# Side-chain changes in a nanobody against an anti-sigma factor antagonist

The target was an anti-sigma factor antagonist from Actinomycetes, possibly a single domain of it: MRIRTESGIGHTTVSLAGRFDAHEIGDFRKVVDLLIGPGSATLRLDLSNVVFVDSSALAEMLRSQKAAKAVGGEVILVNVSDPVRIILELTELQQVFTLESRTDPTTTTTTTTTTTTTTTTS

The starting binder was a 122-residue nanobody: QVQLVESGGGLVQAGGSLRLSCAASGSPYIIILEGWYRQAPGKQRELVAVIFANGFTYYADSVEGRSTISSDNAKNTVYLQLSSLKPEDTAVYYCNAITLSGGLDADDLSYWGQGTQVTVSS

Computed backbone of the complex, before any changes:
Amino acid sequence: MRIRTESGIGHTTVSLAGRFDAHEIGDFRKVVDLLIGPGSATLRLDLSNVVFVDSSALAEMLRSQKAAKAVGGEVILVNVSDPVRIILELTELQQVFTLESRTDPTTTTTTTTTTTTTTTTS
Amino acid sequence: QVQLVESGGGLVQAGGSLRLSCAASGSPYIIILEGWYRQAPGKQRELVAVIFANGFTYYADSVEGRSTISSDNAKNTVYLQLSSLKPEDTAVYYCNAITLSGGLDADDLSYWGQGTQVTVSS
């Protein structure tokens, strides 16, 4: 799995590509733990290129949400791929996260930018 | 087939405590995730707590700090301890289990109990 980070105003975007499974938990956690802290508590997790997720990855996403909330932030799931969406629906755990639904890039990006004070530039 | 039987519900006074049990029986499938959910009349079913096979736990904000989910693998039973009960905790509480059956498929992996009523009076 590849992990990329990009800083934005009031948030950090973490983009994942490939399989998110038990082997990837250590690397993912290290990245998240470095990013969640004073001044940068909101994490946007881009899952558009995630082709597989297991229960260990799901547990780690929940751990990241708990860590972010502890410092006044949150984890936002962006562009949830079908494999990830199925697991979230199966467990009814999507209610734990803020999800940004994938639509036409112009419509979704414009609406998010208009609704919030400059928090979304991914 | 996994069968889930909830018990321990009933009428309790506000400020009191309750321990709900979810006993799993039937197939030798490996349970990878178990959770407690609740539904008050006229509301959507909401997460209360979840426990993963690796021991990770997650709690909804509404019960954080006054609930504990735990498992007894020898008895195939998951417990939800609720304390400092409030009238707004009144609901039907459902146990859910996700099993590993060879594929991640909504129809093959998720099992629900029939629910147990919890009523909190002043």

Residues are numbered sequentially along each chain, without an antibody numbering scheme. The site on the target was mainly helical, comprising a face from S55 to K69 and a second stretch from I87 to V96, with loop residues at 52–54 and E92. In the starting design, the nanobody's CDR2 lay against the first face, while CDR1, CDR3 and the framework met the second stretch.

All structures and binding effects described here were computed, and none has been tested by experiment. Each trial altered the best design so far, called the incumbent, and was compared with it.

## The CDR2 face and the CDR3 loop

Trial 1 introduced V50A/F52E into CDR2. The binder's V50 had only grazed target L62 and L93, whereas its F52 rested on target L58, A59 and L62. The variant was predicted to bind far more weakly and was discarded. It could not be placed reliably on the target. A carboxylate would be costly to bury against these nonpolar residues, which makes F52E the likelier cause, although the smaller alanine may have contributed.

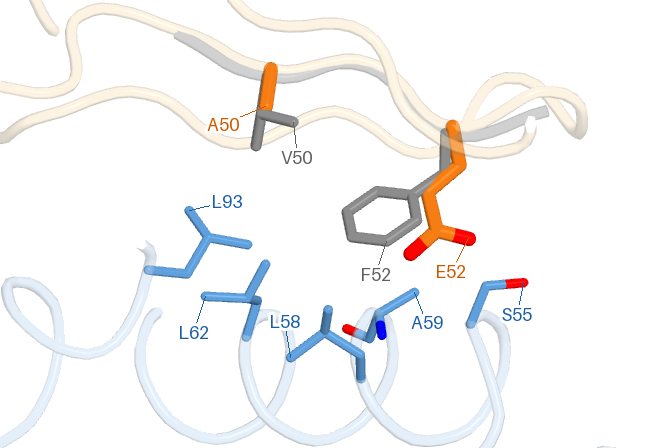
V50A/F52E laid onto the earlier pose near target L58, A59, L62 and L93, with old side chains in gray, new ones in orange and target residues in blue. In every panel, a dashed line is a polar contact in that particular model; the text goes by what most predictions agree on, which may be fewer bonds.

In trial 2, D105Y/S110T replaced two CDR3 residues that each brushed target L90. The pair ranked about level with the incumbent and was not kept. Y105 found no lasting contact, T110 remained at the margin of L90, and the binder's I98 lost its packing on that leucine. The added bulk apparently found nothing to fill.

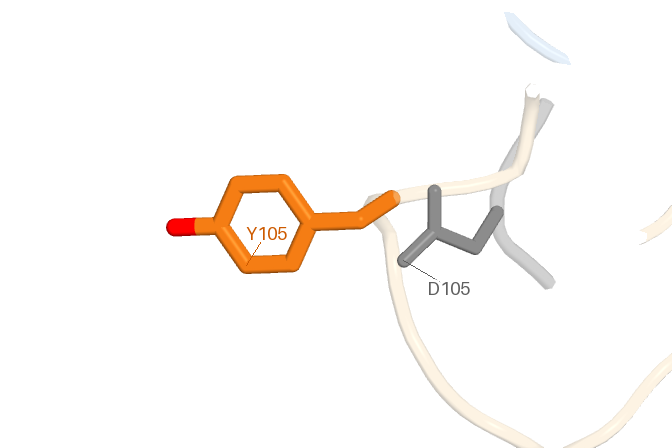
D105Y, with no target residue close enough to be drawn.

Trial 3 combined D105P/A106G, where D105 had skimmed target L90 and A106 had no consistent contact. These changes were expected to enhance affinity, and the variant became the incumbent. The pose shifted: P105 settled against the target's F52, G106 lightly touched target I86, and the binder's L104 left target I87. Proline restricts the backbone while glycine permits unusual turns, so together they may have reshaped the loop favorably.

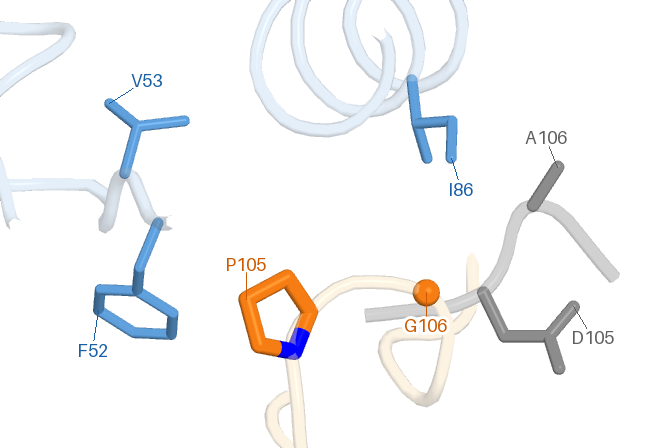
D105P/A106G near target F52, V53 and I86, with the old binder laid onto the new pose.

Trial 4 made F56L/Y58F in CDR2. The binder's F56 had covered target A59, L62 and R63, and Y58 had lain against target L62 and V96. The variant ranked far worse and was dropped. No dependable pose emerged. Leucine may have been a poor substitute for a broad ring spanning the helix surface, but this trial alone could not separate the two changes.

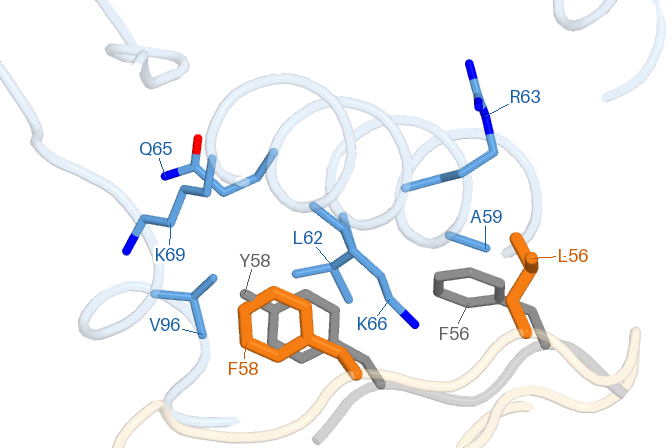
F56L/Y58F near target A59, L62, R63, K66 and V96.

Y58W was tested alone in trial 5, enlarging the ring that met target L62 and V96. It was expected to hurt binding severely, so the tyrosine stayed. The model gave no trustworthy arrangement of the complex. Since tryptophan is also aromatic, its greater size or different shape was the probable difficulty.

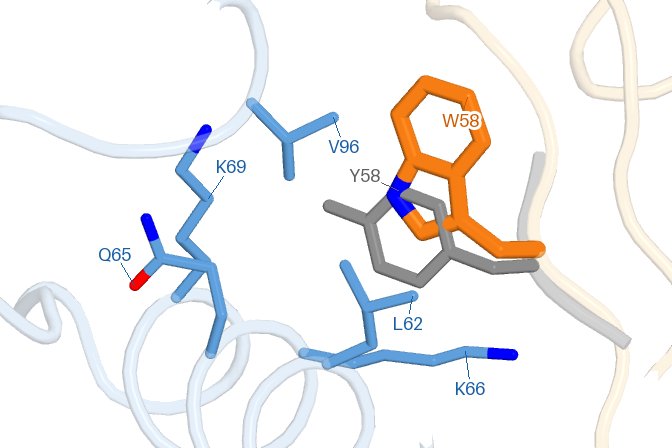
Y58W near target L62, Q65, K66, K69 and V96.

Trial 6, P105Y, replaced the CDR3 proline that leaned on the target's F52. Predicted affinity was essentially unchanged, and the proline was retained. The pose moved, leaving Y105 without a persistent partner. The proline's contact therefore seemed dispensable, a warning against crediting it alone for the gain in trial 3.

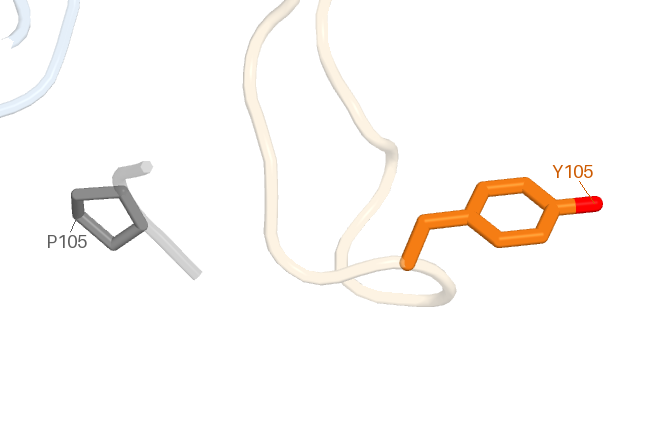
P105Y, with the old binder laid onto the new pose and no target residue close enough to be drawn.

Trial 7 paired Y58L/Y111H. The binder's Y58 contacted target L62 and V96, while Y111 in CDR3 had no regular contact. A large loss of affinity was predicted, and neither change was kept. The complex could not be modelled with confidence. Leucine may have lacked the flat surface needed at position 58, though an indirect effect of Y111H could not be excluded.

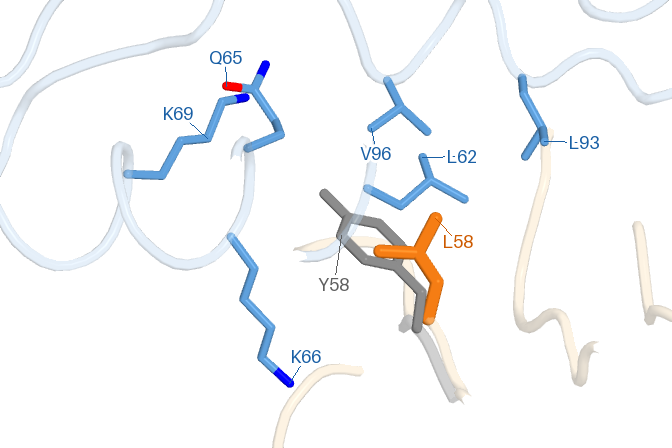
Y58L near target L62, K66, L93 and V96.

In trial 8, Y29S/S110P changed a CDR1 tyrosine that did not engage the target and a serine that, in the incumbent, hydrogen-bonded to the backbone of target L90. The variant ranked much the same, and the incumbent stood. S29 also made no stable contact, while P110 rested against L90. Nonpolar packing may have compensated for the lost hydrogen bond.

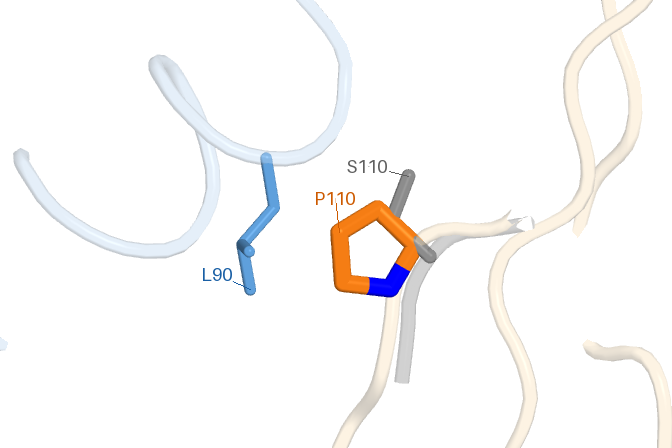
S110P beside target L90.

Trial 9 introduced F52W/G106E. The binder's F52 sat among target S55, L58, A59 and L62, and G106 just reached target I86. This design was predicted to bind much more weakly and was set aside. It yielded no credible pose. Tryptophan may have crowded the helix, or glutamate may have disturbed a turn that relied on glycine, and the two explanations could not be distinguished.

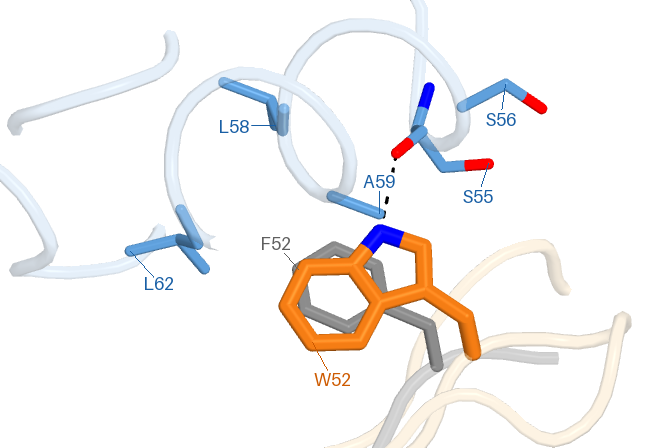
F52W near target S55, S56, L58, A59 and L62.

Trial 10 made Y58F/L109Y, removing the hydroxyl from the ring on target L62 and V96 and replacing a CDR3 leucine that had no sustained contact. The pair was expected neither to help nor to hurt, and was not adopted. F58 kept both partners and also met target K66, while Y109 stayed unengaged. The hydroxyl thus appeared unnecessary, which pointed to F56L as the more likely source of the loss in trial 4.

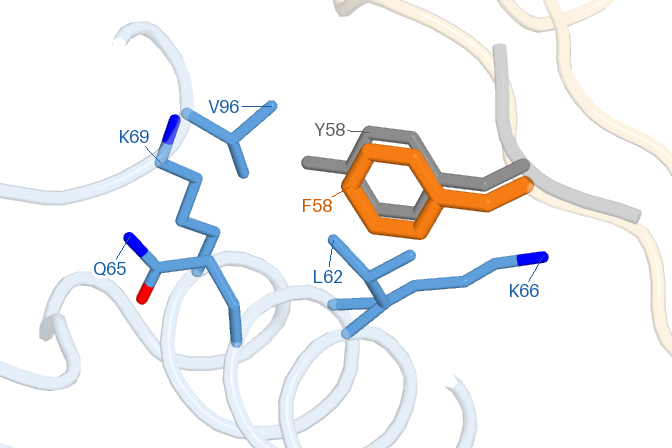
Y58F near target L62, Q65, K66, K69 and V96.

## The rim of CDR2 and the patch around target L90

Trial 11 combined N54F/Y111R, in CDR2 and CDR3 respectively. Neither original residue had a steady partner on the target. The variant was predicted to bind more tightly, and both changes were carried forward. In a shifted pose, F54 lay on target S56 and A59, R111 made no lasting contact, and P105 parted from the target's F52. Small side chains leave a helix surface open to a flat ring, so F54 plausibly extended the interface, although its effect was not isolated.

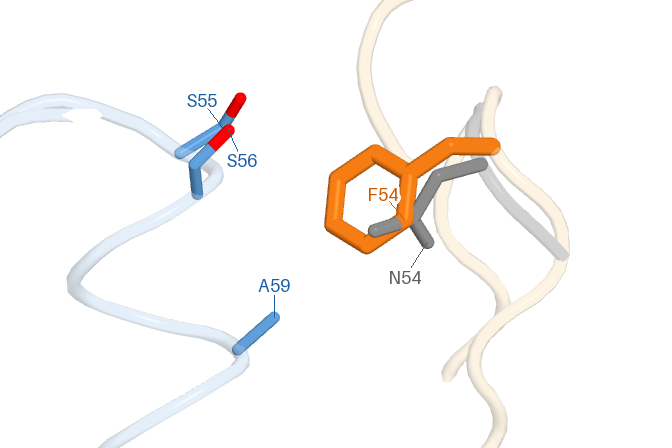
N54F near target S55, S56 and A59, with the old binder laid onto the new pose.

Trial 12 tested Y58H/I98F. The binder's Y58 now touched target L62, K66 and V96, and I98 in CDR3 lay against target L90 and T91. The combination was expected to reduce affinity and was not retained. H58 kept L62 and V96 but lost K66, while F98 added target I87 to its partners. Elsewhere, binder I32 gained contact with target S55, and a salt bridge from binder E64 to target K66 appeared as one from binder D61 to target K69 disappeared. Histidine may have been too polar for its patch, or phenylalanine too bulky despite its wider reach.

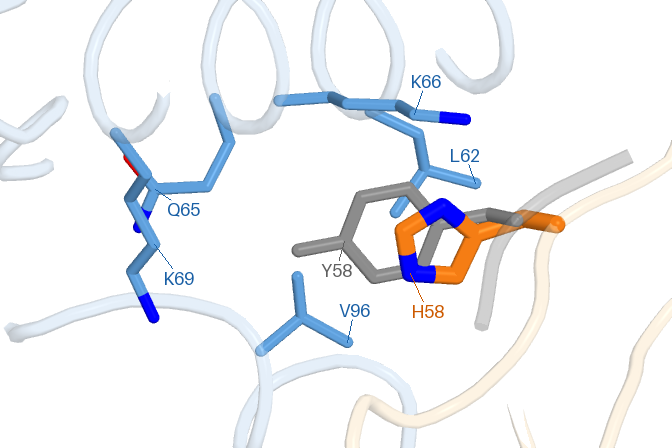
Y58H near target L62, Q65, K66, K69 and V96.

Trial 13 changed the same positions with Y58F/I98L, again starting from tyrosine on target L62, K66 and V96 and isoleucine on target L90 and T91. This variant ranked better and became the incumbent. F58 contacted L62 and V96, and L98 kept the isoleucine's partners, so the contacts did not explain the gain. The neutral result of trial 10 hinted that leucine's different branching mattered, but that comparison involved another background and another accompanying change.

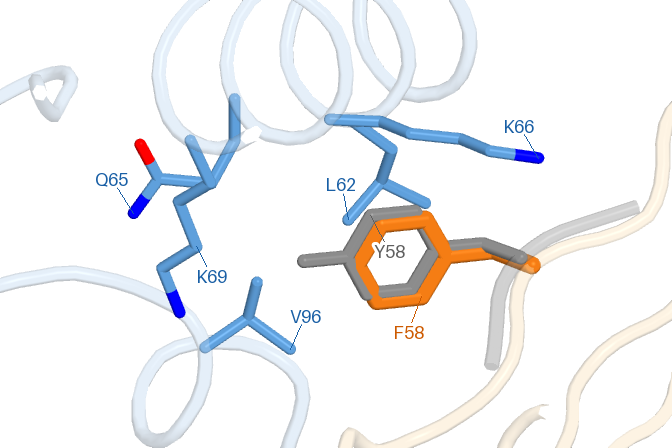
Y58F beside target L62, K66 and V96.

## CDR3 and the loop at target V53

Trial 14 made the single change D108Y, at a CDR3 aspartate with no consistent target contact. The change was expected to help and was kept. Y108 hydrogen-bonded to the backbone of target V53 and packed against target I87. The binder's L98 also reached I87, while L109 gave up a contact with target L90. Tyrosine probably suited this spot because its ring could cover a nonpolar side chain while its hydroxyl remained available to a polar backbone group.

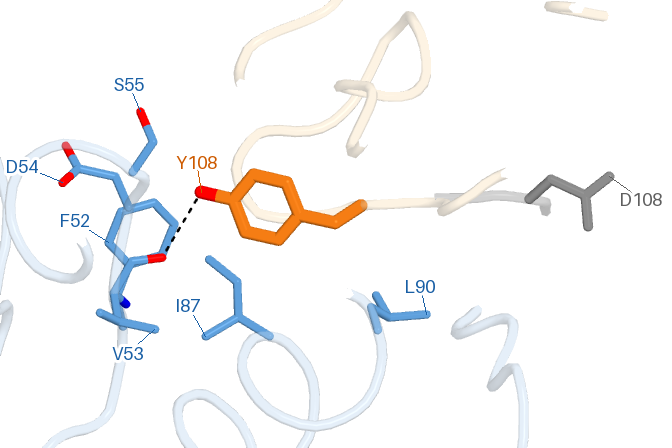
D108Y near target F52, V53, I87 and L90, with the old binder laid onto the new pose.

In trial 15, L100A/D107I altered two CDR3 residues, neither in regular contact with the target. Predicted binding hardly moved, and the incumbent remained. A100 and I107 were likewise without stable partners, suggesting that these side chains lay outside the working interface.

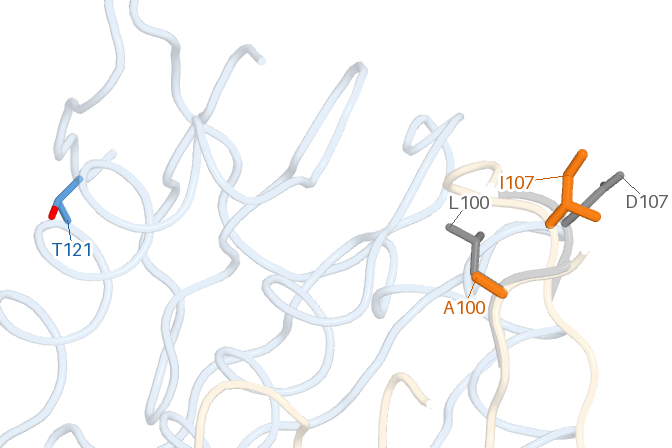
L100A/D107I, shown with target T121.

Trial 16 applied D107I alone to the same unengaged aspartate. It too ranked about even and was not taken up. I107 formed no persistent contact, so replacing a charge with a nonpolar group apparently offered little where there was no surface to cover.

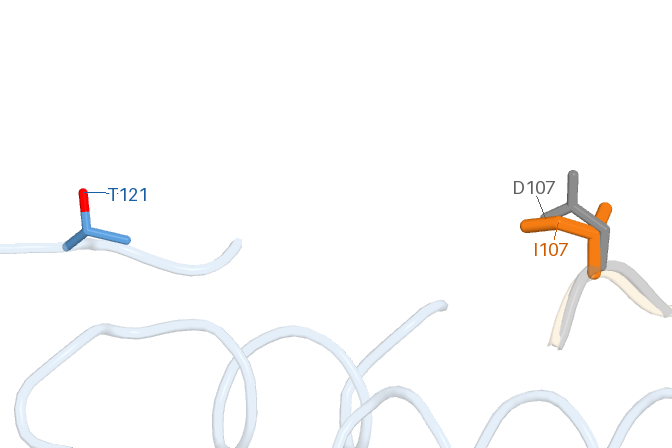
D107I, shown with target T121.

## The assembled interface

The best design was the variant from trial 14, carrying N54F/Y58F/I98L/D105P/A106G/D108Y/Y111R. It ranked far better than the starting nanobody, and its interface was predicted with confidence.

Its sequence was: QVQLVESGGGLVQAGGSLRLSCAASGSPYIIILEGWYRQAPGKQRELVAVIFAFGFTFYADSVEGRSTISSDNAKNTVYLQLSSLKPEDTAVYYCNALTLSGGLPGDYLSRWGQGTQVTVSS

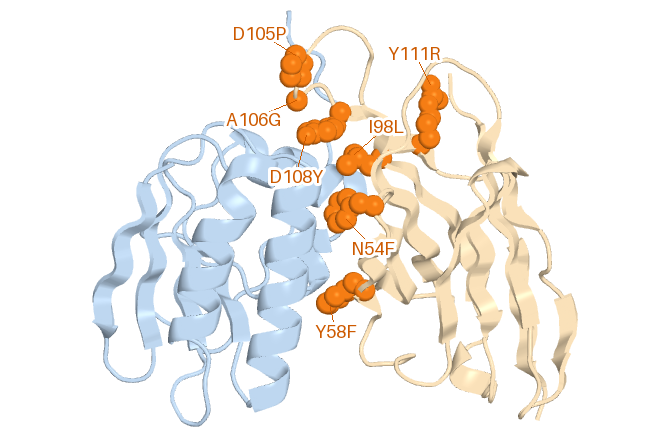
The final complex, with the target in pale blue, the binder in pale orange and side chains that differ from the start as orange spheres.

The predictions favored a row of phenylalanines at binder positions 52, 54, 56 and 58, covering the target helix from S55 to R63 and reaching V96. Position 58 also accepted tyrosine. In CDR3, they favored leucine at 98 against target I87, L90 and T91, and tyrosine at 108 linking I87 with the backbone of V53. The proline and glycine at 105 and 106 helped as a pair, perhaps through loop shape, while position 110 could meet target L90 with either serine or proline.

Other contacts came from residues that were never varied, so their importance was untested. Binder I32 met target S55, L33 met T91, and W112 met E92. The framework's Y37 and L47 supplied packing and hydrogen bonds around target T91 to Q95, and binder R45 and E64 formed salt bridges with target E92 and K66, respectively.

The predictions argued most directly against tryptophan at binder position 58. With less certainty, because the changes came in pairs, they also disfavored glutamate or tryptophan at 52, leucine at 56, and leucine or histidine at 58. Added nonpolar bulk that reached no target surface, as at 107, brought no expected benefit. Overall, the models favored benzene-sized rings on the target helix, a compact aliphatic side chain beside L90, and polar groups where the target offered a backbone partner or an opposite charge.